# Reading an interface: a minibinder against a Bacillota acetyltransferase

The target is an acetyltransferase from Bacillota, or possibly one domain of it: MKIRNACKEDAQQLIAIYASYVEKTAITFEYQVPSLEEFEERIEKTKQKFPYLVAEEEGILQGYAYASVYYNHAAYDWTVELSIYIKEEARGKHIGSQLYASLERNLQEAGFVNLLVCIALPNNASLTFHKKHGYEQVAHFKKVGYKFDKWYDIVWMQKRLLD

The starting design is a 73-residue minibinder: QELDLDNLEDILARIKELRRKLLRDGSLSQEERVQFRRLSRSLAIRALQNAEAFTEREFEEVREAVRYIRENP

Backbone model:
Amino acid sequence: MKIRNACKEDAQQLIAIYASYVEKTAITFEYQVPSLEEFEERIEKTKQKFPYLVAEEEGILQGYAYASVYYNHAAYDWTVELSIYIKEEARGKHIGSQLYASLERNLQEAGFVNLLVCIALPNNASLTFHKKHGYEQVAHFKKVGYKFDKWYDIVWMQKRLLD
Amino acid sequence: QELDLDNLEDILARIKELRRKLLRDGSLSQEERVQFRRLSRSLAIRALQNAEAFTEREFEEVREAVRYIRENP
């Protein structure tokens, strides 16, 4: 298995991974799967300022992770939000850990300090995963996301690369 | 602001200009520091993605710029 930078040609396989999350879960609050062109543009725009990584095994993408802006004020320039999506049949194979190890290393080398993740509840697997990797819960927002005719809480978890 | 550029060559040129000013004057204005930080991080990320676009000296300059920004927030 290989961790590498995403390219726009990955978009079709990444959409297939992401679509199951969009259509079947509240793990993303996005309602509709983006078009191929829109997903390609997201990859290219993200890569201008942040790492966007894929896990590949024999030409088949197993998962992906990327960073994005937290909030566009200069005081937050050291802070990013992380996102990770793992193909369902690829879970439990340490792919998430390898993606995050590379993502965090890239972010540290570029000078970022605060890594934030937003997790819709319930999601004990994501909470356990991030806690194992040094993230700690720092906020809980009640009933802020609406999907599937239901309100969802979110939590924020944080890891600092300094200290 | 015209300096959130997609073109790698323009980013490199602007970074070199700001670095020259920093070395000459010992400091940058607050706006210039924000720009220098944002461009330097974009450049560092792009260097990780496409090392072929960078000379060895450019890599070292990017690393030094990132270190400077980390140490002088």

The site combines a polar stretch of the target at K47, Q48 and K49, an acidic D77, and nonpolar surface from F50, P51, W78, A110 and F112. The binder lays its second helix across them.

All structures and binding outcomes here are computed predictions, untested by experiment. Each design is built on and compared with the best so far, called the baseline.

## L48R and Q49D

On binder helix 2, L48 rests against target N106, while Q49 touches target N5 and hydrogen-bonds to the K47 backbone. The binder is altered by L48R and Q49D, and its predicted grip loosens.

The model cannot place this design reliably, so its contacts are unknown. New charges may suit these sites poorly, but either substitution could be responsible.

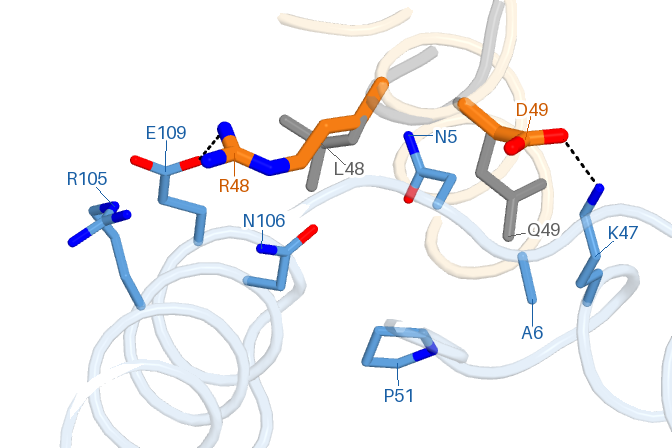
L48R and Q49D, with old side chains in gray, new ones in orange and target residues, including N5, K47 and N106, in blue. In every panel, a dashed line is a polar contact in that particular model; the text goes by what most predictions agree on, which may be fewer bonds.

## E52D and F54P

Binder loop residues E52 and F54 make no lasting contact with the target. With E52D and F54P in place, the baseline is expected to remain the better binder.

No dependable bound structure emerges, so contacts cannot explain the loss. Proline restricts the backbone and might distort the loop.

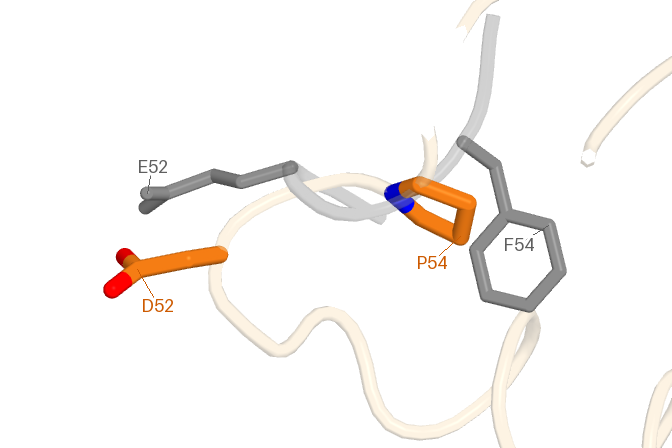
E52D and F54P, with no target residue near enough to draw.

## R38N and P73Y

R38N replaces a helix 2 arginine that forms a salt bridge with target D77, and P73Y replaces the terminal proline lying against target W78. In the prediction, this design seems to bind less strongly than the baseline.

Its position on the target is uncertain. Asparagine cannot supply the salt bridge, a plausible cost, though the bulky tyrosine may also contribute.

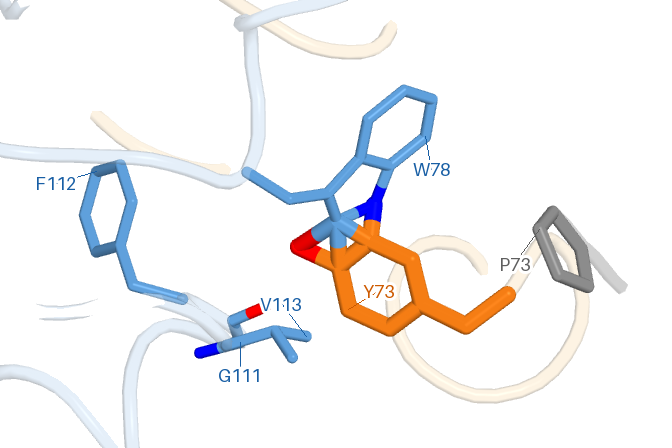
P73Y beside target W78, G111, F112 and V113.

## L5F and I15F

Neither L5, in the binder's opening loop, nor I15, on helix 1, touches the target consistently. Carrying L5F and I15F, the modelled complex appears far more stable, and it becomes the baseline.

F5 now lies against target Q48 and K49, while F15 makes no steady contact. The ring at position 5 probably helps by covering the carbon-rich stems of those side chains, although an indirect effect of F15 remains possible.

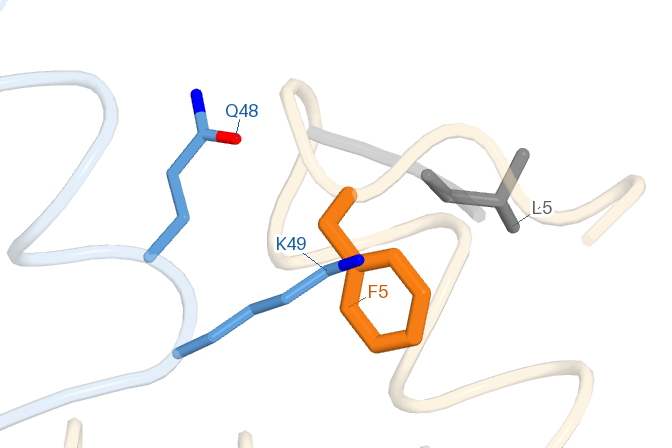
L5F beside target Q48 and K49.

## D6S

Next along the binder's loop, D6 hydrogen-bonds to target Q48. What D6S produces is tighter predicted binding, so it joins the baseline.

Serine only grazes Q48, and the contacts do not explain the gain. A small, neutral residue may let the loop settle more comfortably.

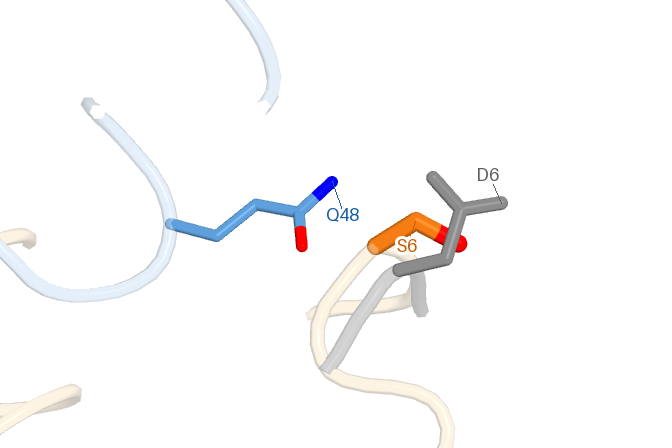
D6S near target Q48.

## Q49Y

Binder Q49 touches target N5 and K47 and, in this baseline, hydrogen-bonds to the backbones of K47 and F50. The substitution is Q49Y, and the computed grip loosens greatly.

Tyrosine bonds to the backbones of target F50 and Y52 instead. Binder L48 gains a backbone hydrogen bond to target N5 but loses contact with E109. Accommodating the ring seems to shift this part of the helix.

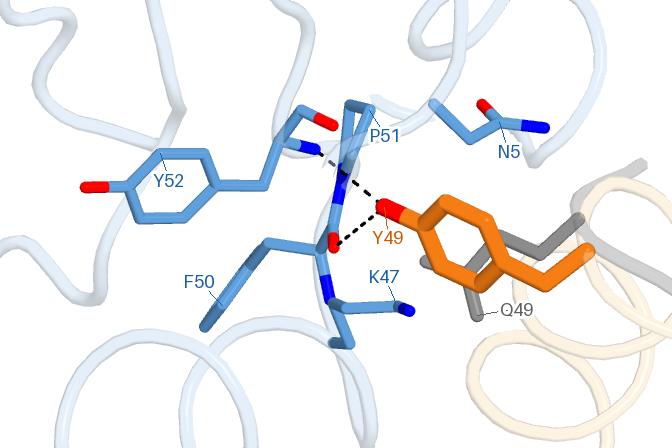
Q49Y among target N5, K47, F50 and Y52.

## I45R and R63K

Binder I45 nestles among target K49, F50, P51 and A110, whereas R63, on helix 3, has no regular partner there. If I45R and R63K go ahead, the baseline is predicted to be much the better binder.

The model finds no convincing placement. R63K is conservative, so the likelier cause is a long, charged arginine entering a largely nonpolar patch.

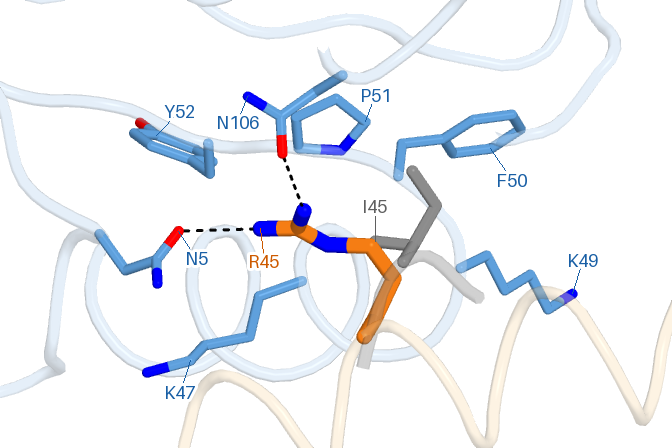
I45R near target K49, F50 and P51.

## S42D

On binder helix 2, S42 hydrogen-bonds to the backbone of target Q48. The S42D design seems, by computation, to bind far less strongly than the baseline.

Aspartate forms a salt bridge with target K49, but the backbone bond disappears and binder F5 loses contact with Q48 and K49. The charge pair apparently cannot repay what it displaces.

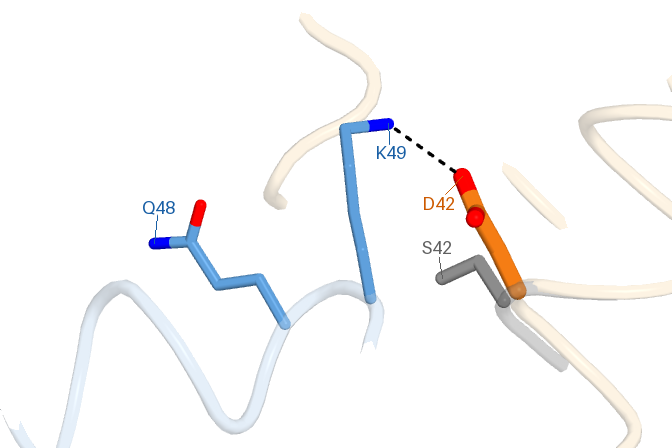
S42D beside target Q48 and K49.

## R41S and Q49N

Binder R41, on helix 2, hydrogen-bonds to the backbones of target D77 and G111 and leans on W78 and F112. Binder Q49 reaches the target backbone at K47 and F50. With R41S and Q49N, the predicted complex appears much less stable.

S41 retains only F112, and N49 touches and hydrogen-bonds to target N5 alone. Both side chains look too short to reach the target backbone, though their effects cannot be separated.

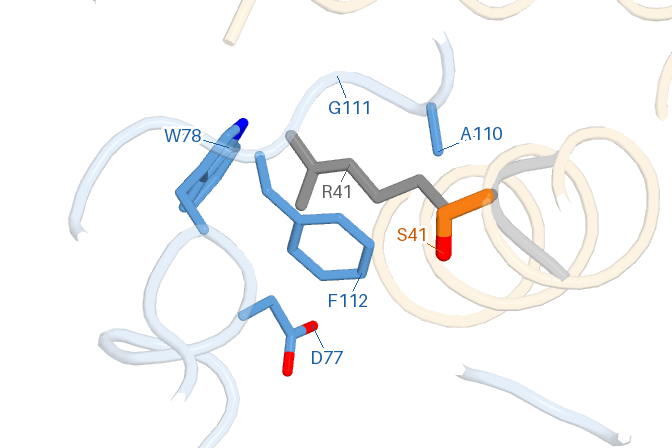
R41S near target D77, W78, G111 and F112.

## S6T and R41Q

Binder S6 brushes target Q48, while R41 spans target D77, W78, G111 and F112. What S6T and R41Q produce is tighter modelled binding, and both are carried forward.

T6 still only brushes Q48. Q41 keeps the D77 backbone bond and the F112 contact, and binder S42 now rests against target K49. Glutamine may preserve the useful bond while easing charge crowding near binder R37 and R38, but threonine could share the credit.

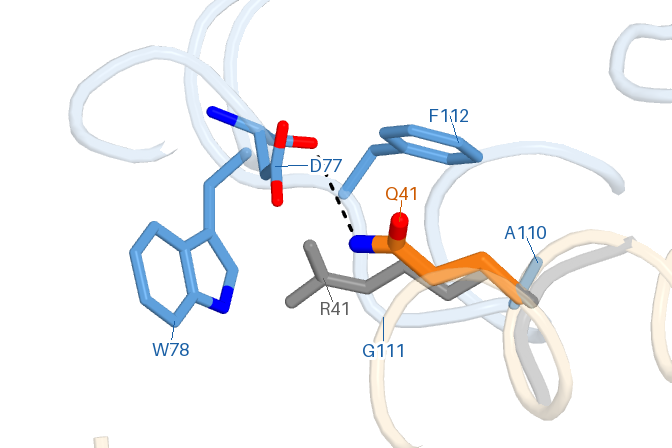
R41Q near target D77, W78, G111 and F112.

## Q49Y and P73V

Binder Q49 bonds to the target backbone at K47 and F50, and P73 meets target W78. The binder receives Q49Y and P73V, and its expected hold weakens sharply.

V73 keeps the W78 contact, joined by binder I69. Y49 again swaps the K47 bond for one to Y52, while binder L48 and S42 lose target E109 and K49, respectively. Given its effect alone, tyrosine is the likely culprit.

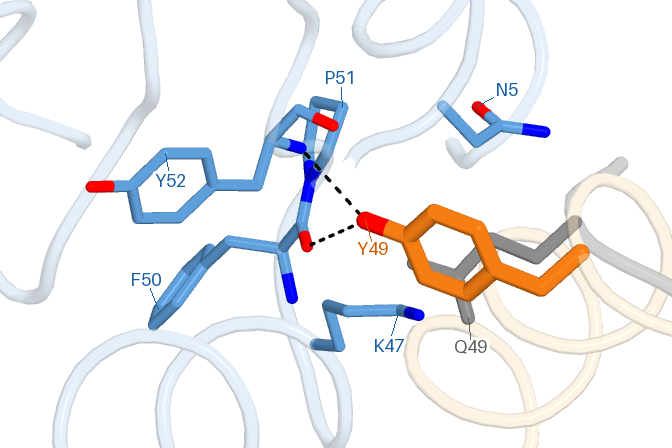
Q49Y beside target N5, K47, F50 and Y52.

## V66E

On binder helix 3, V66 sits against target A110. If V66E is made, the baseline is predicted to bind far better than the new design.

Glutamate touches target G111 instead, and binder Q49 loses its bond to the target's F50 backbone. A carboxylate is probably a poor partner for alanine's small, nonpolar surface.

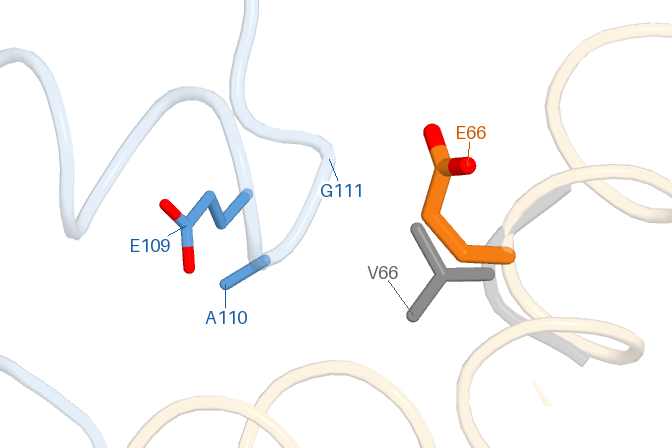
V66E near target E109, A110 and G111.

## R46K

Binder R46, on helix 2, lies along target Q48. The R46K design appears to bind less strongly in the model.

Lysine adds a hydrogen bond to Q48, and binder T6 and R70 gain contacts too. However, binder S42 leaves target K49, and Q49 loses its F50 backbone bond. Those central losses may outweigh the gains.

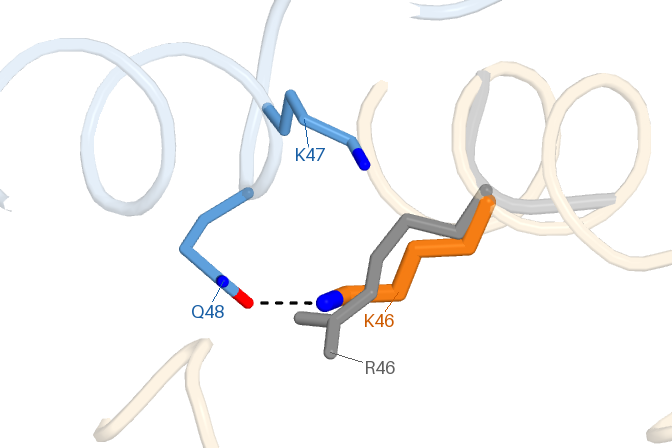
R46K beside target K47 and Q48.

## R38K and Q49Y

Binder R38 pairs with target D77, while Q49 holds the target backbone at K47 and F50. Carrying R38K and Q49Y, the computed complex looks far less stable than the baseline.

Lysine preserves the salt bridge. Tyrosine this time keeps the K47 bond and loses the F50 bond, and binder S42 and L48 again part from target K49 and E109. The ring remains the stronger suspect.

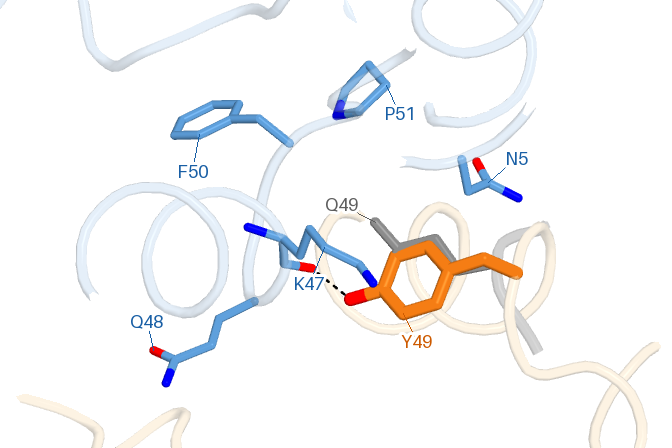
Q49Y among target N5, K47, Q48 and F50.

## Q41L and P73M

Binder Q41 bonds to the target's D77 backbone and touches F112, while P73 rests on target W78. Q41L and P73M together yield much weaker predicted binding.

Leucine contacts D77, G111 and F112, but its side chain cannot hydrogen-bond, and methionine hardly reaches W78. Either loss could matter, and added packing by binder I45 and I69 does not appear to compensate.

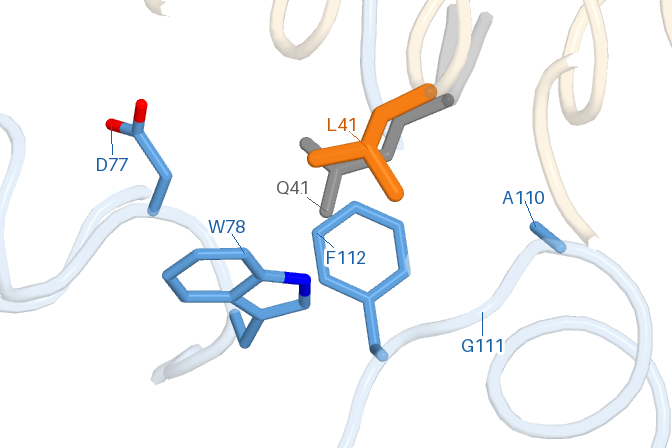
Q41L near target D77, G111 and F112.

## F5T and T6I

In the binder's opening loop, F5 covers target K49 and T6 skims target Q48. The binder is altered by F5T and T6I, and its modelled grip becomes far looser.

Neither new residue keeps a steady target contact. Losing the ring is the simplest explanation, although position 5 never changes alone.

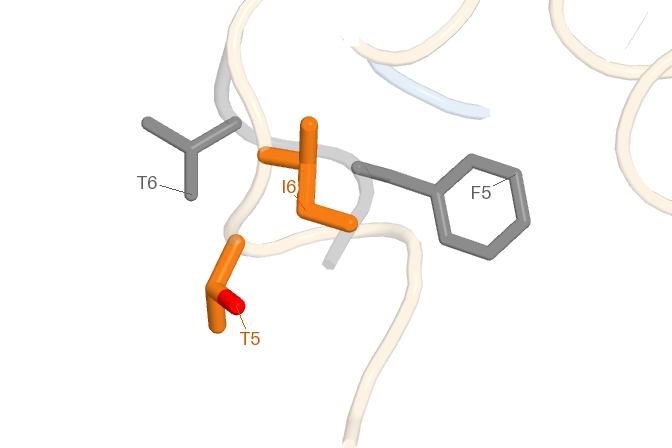
F5T and T6I, with the old binder overlaid on the new pose and no target residue close enough to show.

## The best design: L5F, D6T, I15F and R41Q

The last baseline, reached with S6T and R41Q, is predicted to bind far better than the start: QELDFTNLEDILARFKELRRKLLRDGSLSQEERVQFRRLSQSLAIRALQNAEAFTEREFEEVREAVRYIRENP

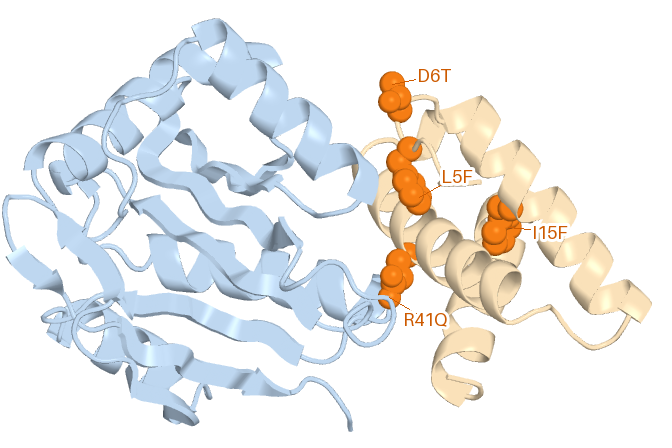
The whole final complex, with the target in pale blue, the binder in pale orange and side chains that differ from the start as orange spheres.

## What this target wants

The predictions favor a helix that combines nonpolar packing with hydrogen bonds to the target's backbone. Binder I45 covers target F50, P51 and A110, with A44 and V66 also meeting A110, and L48 lying against target N106 and E109. Designs that put charge at 45, 48 or 66 fare worse, though only V66E is tested alone.

The backbone bonds appear to need neutral, polar side chains of suitable length: glutamine at 41 for target D77, serine at 42 for target Q48, and glutamine at 49 for target K47 and F50. Arginine also makes the bond at 41. Aspartate at 42 and tyrosine at 49 are strongly disfavored despite forming new interactions.

Around the edges, the favored design has an aromatic ring at 5 against target K49, a small hydroxyl residue at 6, arginines at 37 and 38 for target D77, arginine rather than lysine at 46, and proline at 73 against target W78. The predictions argue against gaining a new contact at the expense of the central packing and backbone bonds.